# A helical minibinder against a gammaproteobacterial toxin

A tyrosine sits midway along the binding site of this toxin from Gammaproteobacteria, with a phenylalanine one helical turn to either side. Several acidic side chains border this aromatic row.

Target sequence: MYKLSNKAAEDFGGIYEYTFLNFGEQQADRYVEEMEASLNTLSGSPMIGRECSEIGPGIRRHDHHKHAFFYRIREQDIFILRILHQQMDPLLHLM

Starting binder, 67 residues: MSDEDLTMEELLERLRAVNPEAYETMRRAYERIKSGELGPAGAEILHEGVALKIISILKEHRRRARQ

Co-folded model of the target and the binder:
């Protein structure tokens, strides 16, 4: 199972808006489908992300397509902290 | 009440008043959620993302208005 932090959910909404405005509604809907598939994959295999101690203790990063998921593994789920486009500097956007 | 207690319809109404361009985009997202064309998990994720993004925009608008 996975759960999105409020900031990660906001990231998702912002990426949807950007995709809609620049590439249209159909591409934005495809983004939603891809995001769901990526989150299910990560939830089923949470150790595939690499440890990112430079960002914080216990934080892991998994790249899928053009996005990076930053998350922590918890007892019952994974907790998605941020969803950033791969070209974004995570230190700039996590601060 | 806080923004987090508002329905999507109430959030959209408030967004329209402060940012019509964002409103149009988010309104279309909500229409997509309501249409049933997304799978149930995708619809849930998008609903949460849209709601929290609207809340973020409203909070920023209020912060700037105080300056």
């Amino acid at each position: 199972m996975y759960k999105l932090s409020n900031k990660a959910a906001e990231d998702f909404g912002g990426i949807y808006e950007y995709t809609f405005l620049n590439f249209g509604e159909q591409q934005a809907d495809r983004y939603v489908e891809e995001m769901e598939a990526s989150l299910n994959t990560l939830s089923g295999s949470p150790m595939i992300g690499r440890e990112c101690s430079e960002i914080g203790p216990g934080i892991r990063r998994h790249d899928h397509h053009k996005h990076a998921f930053f998350y922590r593994i918890r007892e019952q789920d994974i907790f998605i902290l941020r969803i950033l486009h791969q070209q974004m500097d995570p230190l700039l956007h996590l601060m | 009440m806080s923004d987090e207690d508002l329905t999507m319809e109430e959030l959209l109404e408030r967004l329209r008043a402060v940012n019509p361009e964002a409103y149009e985009t988010m309104r279309r997202a909500y229409e997509r959620i309501k249409s049933g064309e997304l799978g149930p998990a995708g619809a849930e994720i998008l609903h949460e993302g849209v709601a929290l993004k609207i809340i973020s925009i409203l909070k920023e608008h209020r912060r700037r208005a105080r300056q």

The binder meets the row, target F12, Y16 and F20, with its second and third helices. All structures here are computed, and each outcome compares predicted interfaces rather than measurements. Every edit is made on the baseline, the best design so far.

## A29I

Binder A29, in helix 2, rests against target Y16. With isoleucine here, the design scores far above the start and becomes the baseline. I29 keeps the Y16 contact and also reaches target E17 and F20, while binder K53 gains a salt bridge to E17. The branched hydrocarbon probably fills space that a methyl group leaves empty.

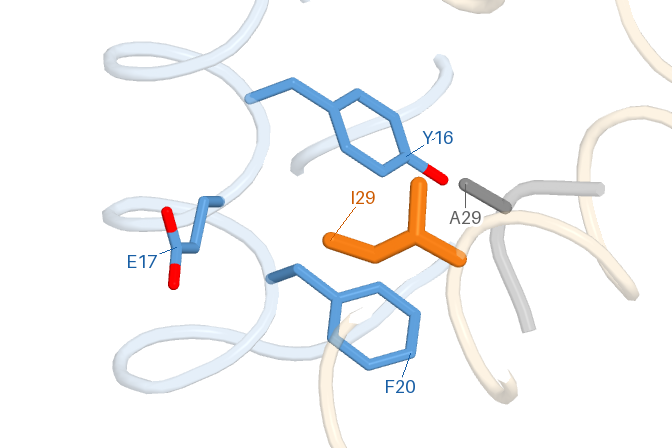
A29I beside target Y16, E17 and F20, with the old side chain gray, the new one orange and target residues blue. These views use one predicted model apiece and draw its polar contacts as dashes; the description keeps to bonds found in a majority of the models.

## R32P

Binder R32, in helix 2, touches target F20 and forms salt bridges with E25 and D29. Proline is predicted to weaken binding greatly. The complex can no longer be modelled with confidence. Proline removes the positive charge and tends to disrupt helices, and either effect could be responsible.

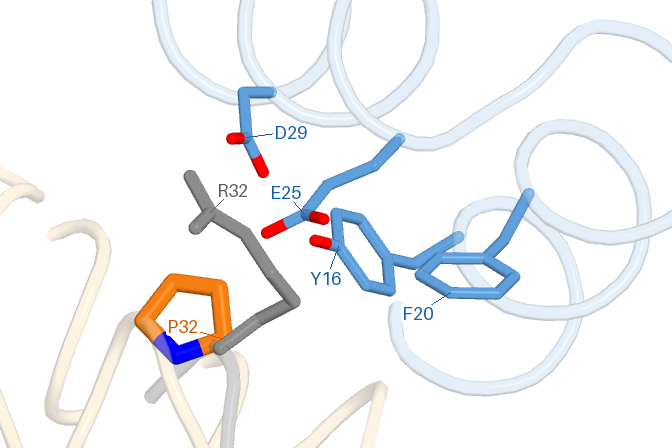
R32P with target Y16, F20, E25 and D29.

## G42V

In binder helix 3, G42 makes a backbone hydrogen bond to target E36. Valine scores above the baseline and is carried forward with I29. V42 lies against target V32, E33 and E36, and the backbone of binder G39 gains a hydrogen bond to E33. The benefit likely comes from covering V32 and the nonpolar stems of the two glutamates.

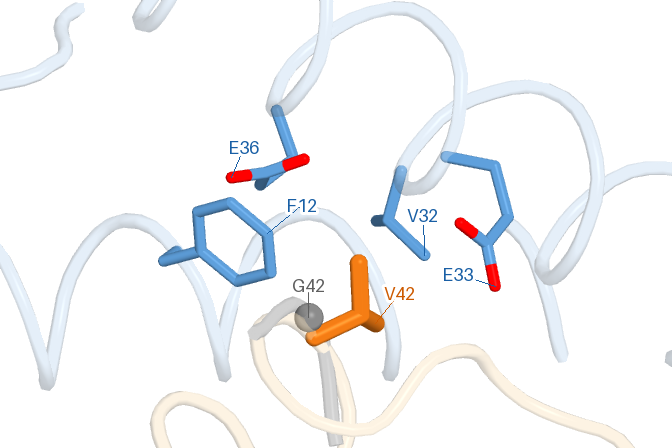
G42V among target F12, V32, E33 and E36.

## K53N

In the new baseline, binder K53 in helix 3 only grazes target E10 and E17. Asparagine leaves predicted binding about the same and is not kept. N53 contacts E10 and binder S56 gains a hydrogen bond to it, while binder M26 loses touch with E17. The lysine seems to contribute little.

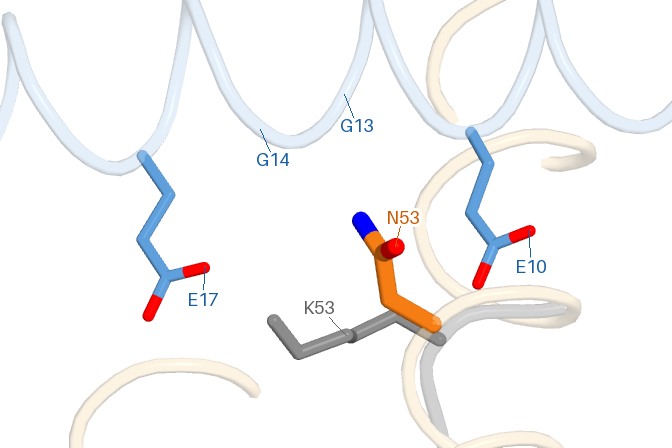
K53N near target E10, G13, G14 and E17.

## T25N

Binder T25, in helix 2, touches target E17 and L21. The asparagine design scores about level with the baseline, so threonine stays. N25 retains only L21, and binder I29 loses target F20, but binder K53 regains its salt bridge to E17. These small shifts may offset one another.

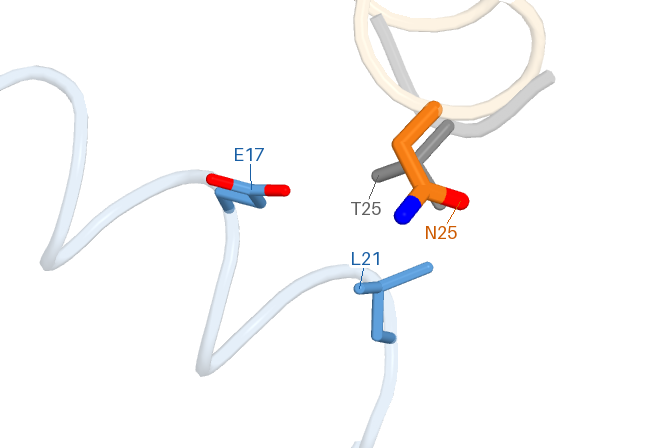
T25N beside target E17 and L21.

## V42N

Binder V42 covers target V32, E33 and E36. Replacing it with asparagine is predicted to weaken binding. N42 holds V32 and E36 but loses E33, binder G39 loses its hydrogen bond, and binder L46 parts from target F12. A polar amide is probably a poorer partner for V32 than a hydrocarbon of similar size.

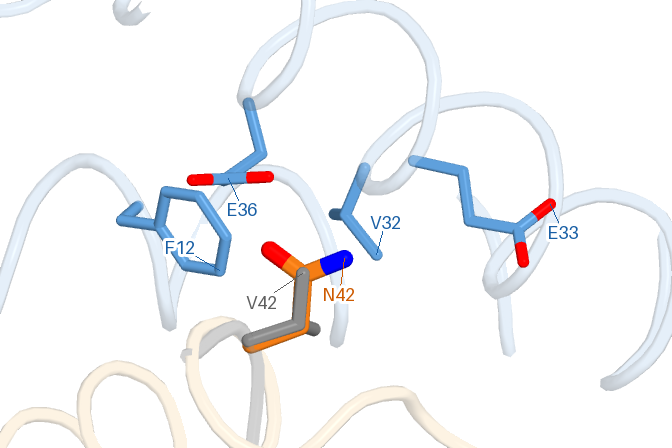
V42N with target F12, V32, E33 and E36.

## I29R

Binder I29 spans target Y16, E17 and F20. Arginine puts the design far below the baseline. R29 forms a salt bridge with E17 and touches target G13, but leaves both aromatic rings. An ion pair, which must compete with water, apparently cannot repay the lost nonpolar packing.

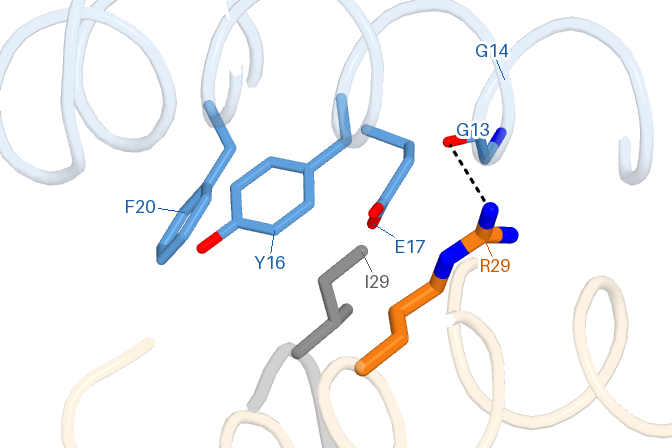
I29R among target G13, G14, Y16, E17 and F20.

## I29Y

Tyrosine next takes the place of binder I29 against target Y16, E17 and F20. Predicted binding weakens sharply. Y29 touches all three, yet binder T25 loses target E17 and L21, and binder M26 also loses E17. The large ring may prop the preceding turn of helix 2 away from the target.

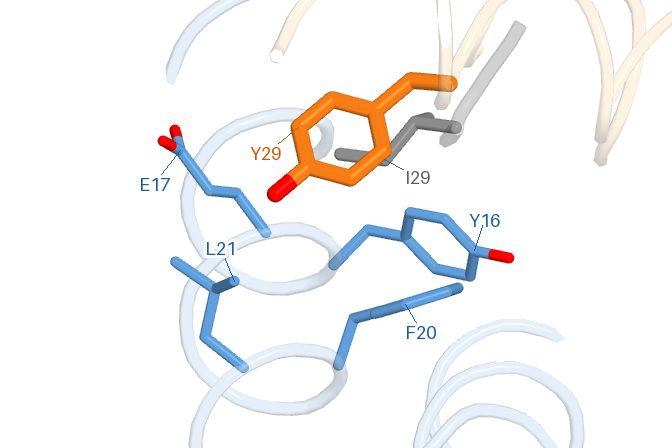
I29Y with target Y16, E17, F20 and L21.

## L38G

Binder L38, in the loop between helices 2 and 3, leans on target D29. Glycine scores below the baseline. G38 merely brushes target E33, and its neighbor G39 loses the backbone hydrogen bond to that residue. Removing the side chain probably both sacrifices packing and loosens the loop.

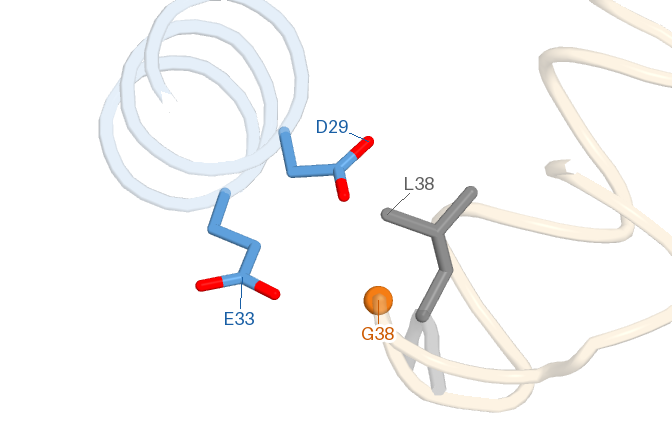
L38G near target D29 and E33.

## G49V

Binder G49, in helix 3, makes only faint contact with target A9 and E10. Valine makes no appreciable difference to predicted binding, and glycine is retained. V49 settles against target A9 and G13, while contacts elsewhere are traded: binder I45 exchanges target Y2 for L4, for example, and binder L52 loses target N6. There appears to be room here, but little net reward for filling it.

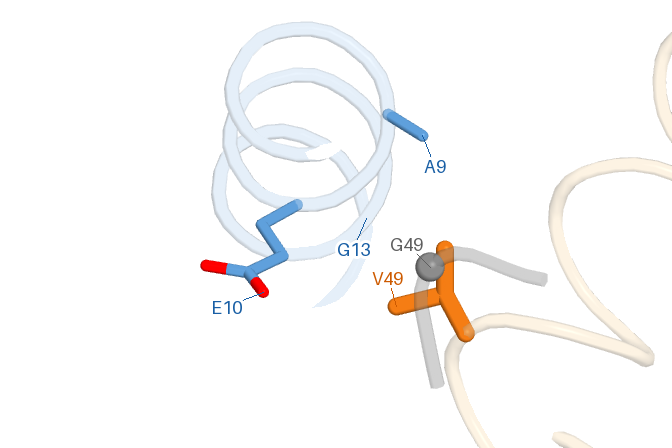
G49V beside target A9, E10 and G13.

## A41Y

Binder A41, early in helix 3, touches target E36. With tyrosine, the design falls below the baseline. Y41 still touches E36, no contact is lost, and binder K53 gains a salt bridge to target E17. The contacts do not explain the decline.

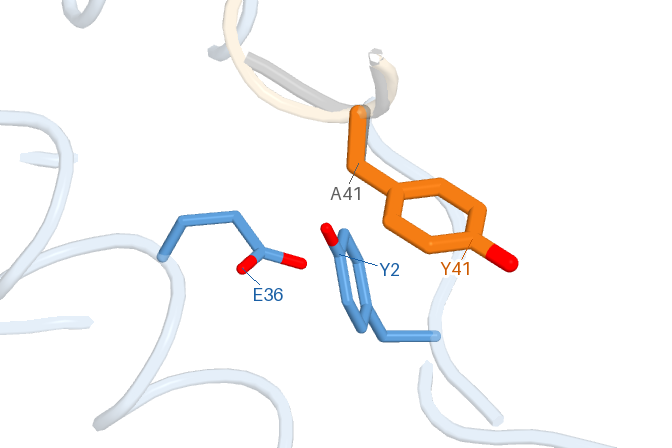
A41Y with target Y2 and E36.

## V42K

Binder V42 sits against target V32 and the acidic pair E33 and E36. Lysine is predicted to weaken binding greatly. K42 keeps all three contacts and adds a salt bridge to E36, but binder G39 loses its hydrogen bond and binder T25 loses target E17 and L21. Fitting a long, charged side chain here may be costly enough to shift the binder.

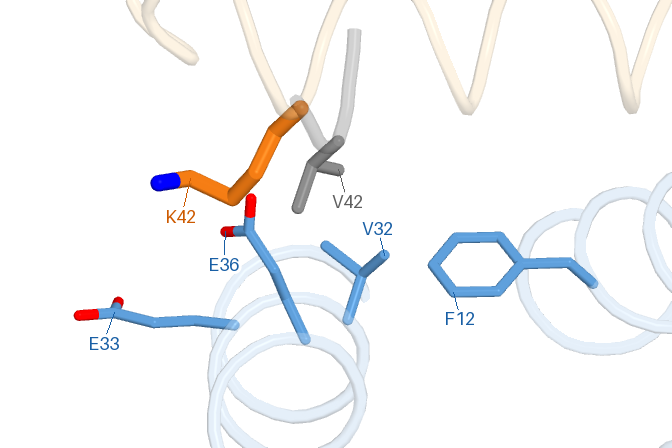
V42K among target F12, V32, E33 and E36.

## L46A

Binder L46, in helix 3, nestles against target F12 and Y16. The alanine design scores below the baseline. A46 reaches only Y16, and although binder I33 now also meets that ring, binder A41 loses target E36. The shorter side chain likely leaves a gap over F12.

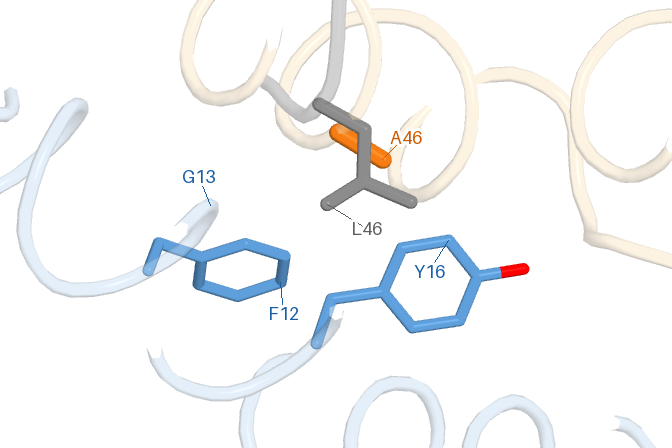
L46A beside target F12, G13 and Y16.

## L46F

Phenylalanine now replaces binder L46 next to target F12 and Y16. This design scores far below the baseline. Its placement on the target is too uncertain for contacts to be read. A rigid ring may not fit the space that leucine occupies; together with alanine, this suggests a narrow range of acceptable sizes.

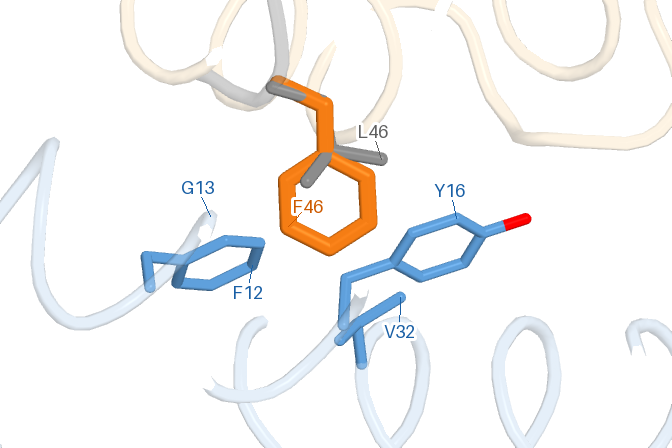
L46F laid onto the baseline's pose, with target F12, G13, Y16 and V32.

## L38V

Back in the loop, binder L38 contacts target D29. Valine scores on a par with it, and leucine stays. V38 preserves the D29 contact, although binder E37 now brings its own negative charge close to that aspartate. A smaller aliphatic side chain seems sufficient to support the loop.

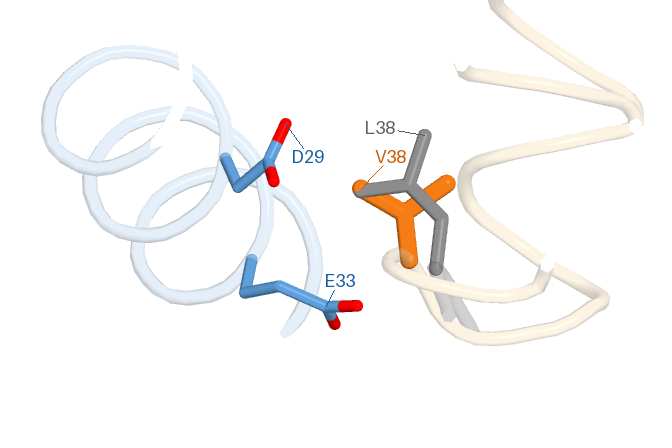
L38V near target D29 and E33.

## L38Y

The same binder leucine, resting on target D29, becomes tyrosine. Predicted binding is much weaker. Y38 hydrogen-bonds to target Y16 and D29 and reaches V32, but binder G39 and V42 both lose target E33, and binder A41 loses target E36. The ring probably makes its own contacts by displacing the start of helix 3.

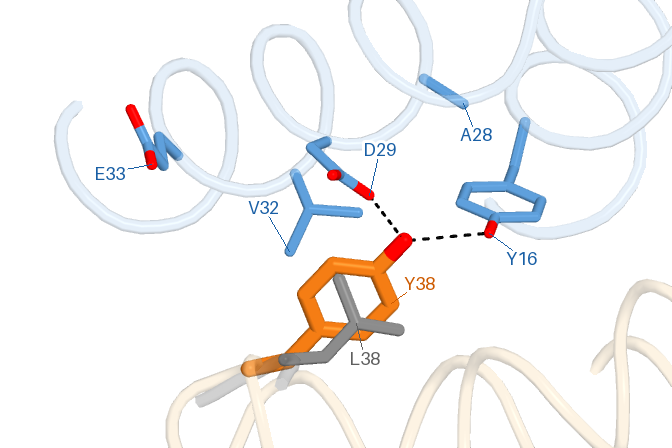
L38Y among target Y16, A28, D29, V32 and E33.

## L52Q

Binder L52, in helix 3, lies against target N6 and E10. Glutamine roughly matches the baseline and is not adopted. Q52 keeps both contacts, while binder K53 and S56 gain contacts with E10, and K53 pairs with target E17. This polar patch appears to accept an amide as readily as a hydrocarbon.

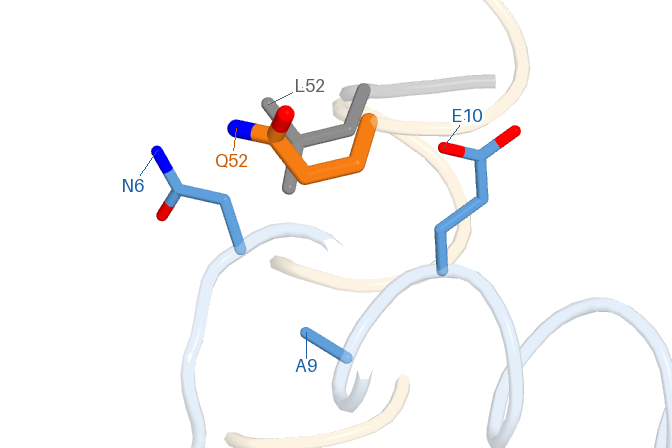
L52Q with target N6, A9 and E10.

## K53R

Binder K53 is only just within reach of target E10 and E17. With arginine, predicted binding is essentially unchanged, so lysine remains. R53 forms salt bridges with both glutamates and binder S56 hydrogen-bonds to E10, while binder T25 loses E17. Competition from water may leave the new ion pairs with little net value.

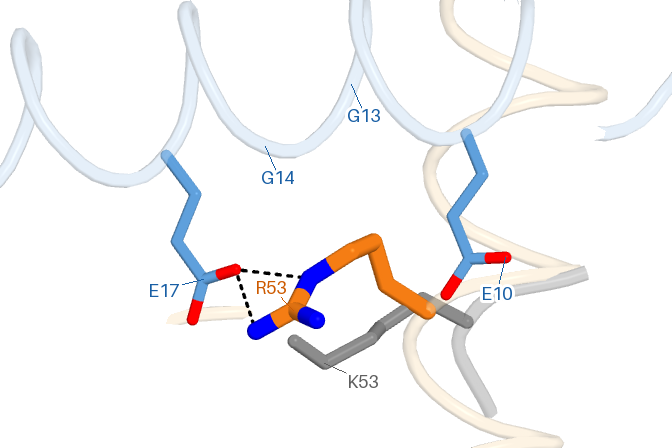
K53R near target E10, G13, G14 and E17.

## The final design and what the target asks of it

The best design overall is A29I+G42V, which scores far above the start and has a confidently predicted interface.

Final sequence: MSDEDLTMEELLERLRAVNPEAYETMRRIYERIKSGELGPAVAEILHEGVALKIISILKEHRRRARQ

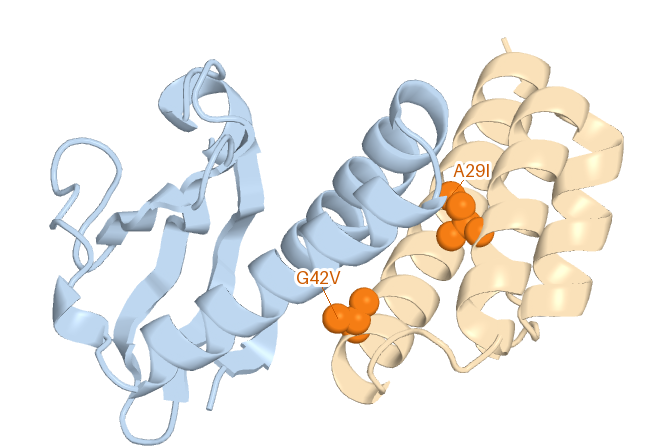
The whole final complex, with the target pale blue, the binder pale orange and the side chains changed by A29I+G42V as orange spheres.

The predictions favor medium-sized aliphatic side chains at three binder positions: isoleucine at 29 against target Y16, E17 and F20, valine at 42 against target V32, E33 and E36, and leucine at 46 against target F12 and Y16. Leucine or valine suits loop position 38. Arginine at binder position 32 complements target E25 and D29, although a comparison with proline alone cannot separate charge from helix integrity. Binder positions 25, 49, 52 and 53 tolerate the edits tried.

The predictions disfavor aromatic rings at binder positions 29, 38, 41 and 46, polar or charged side chains at 29 and 42, proline at 32, and very small residues at 29, 38, 42 and 46. Acidic as the site is, none of the edits that place a new salt-bridging side chain against it improves predicted binding. The favored binder covers the nonpolar surface closely, with side chains compact enough to leave their neighbors in contact.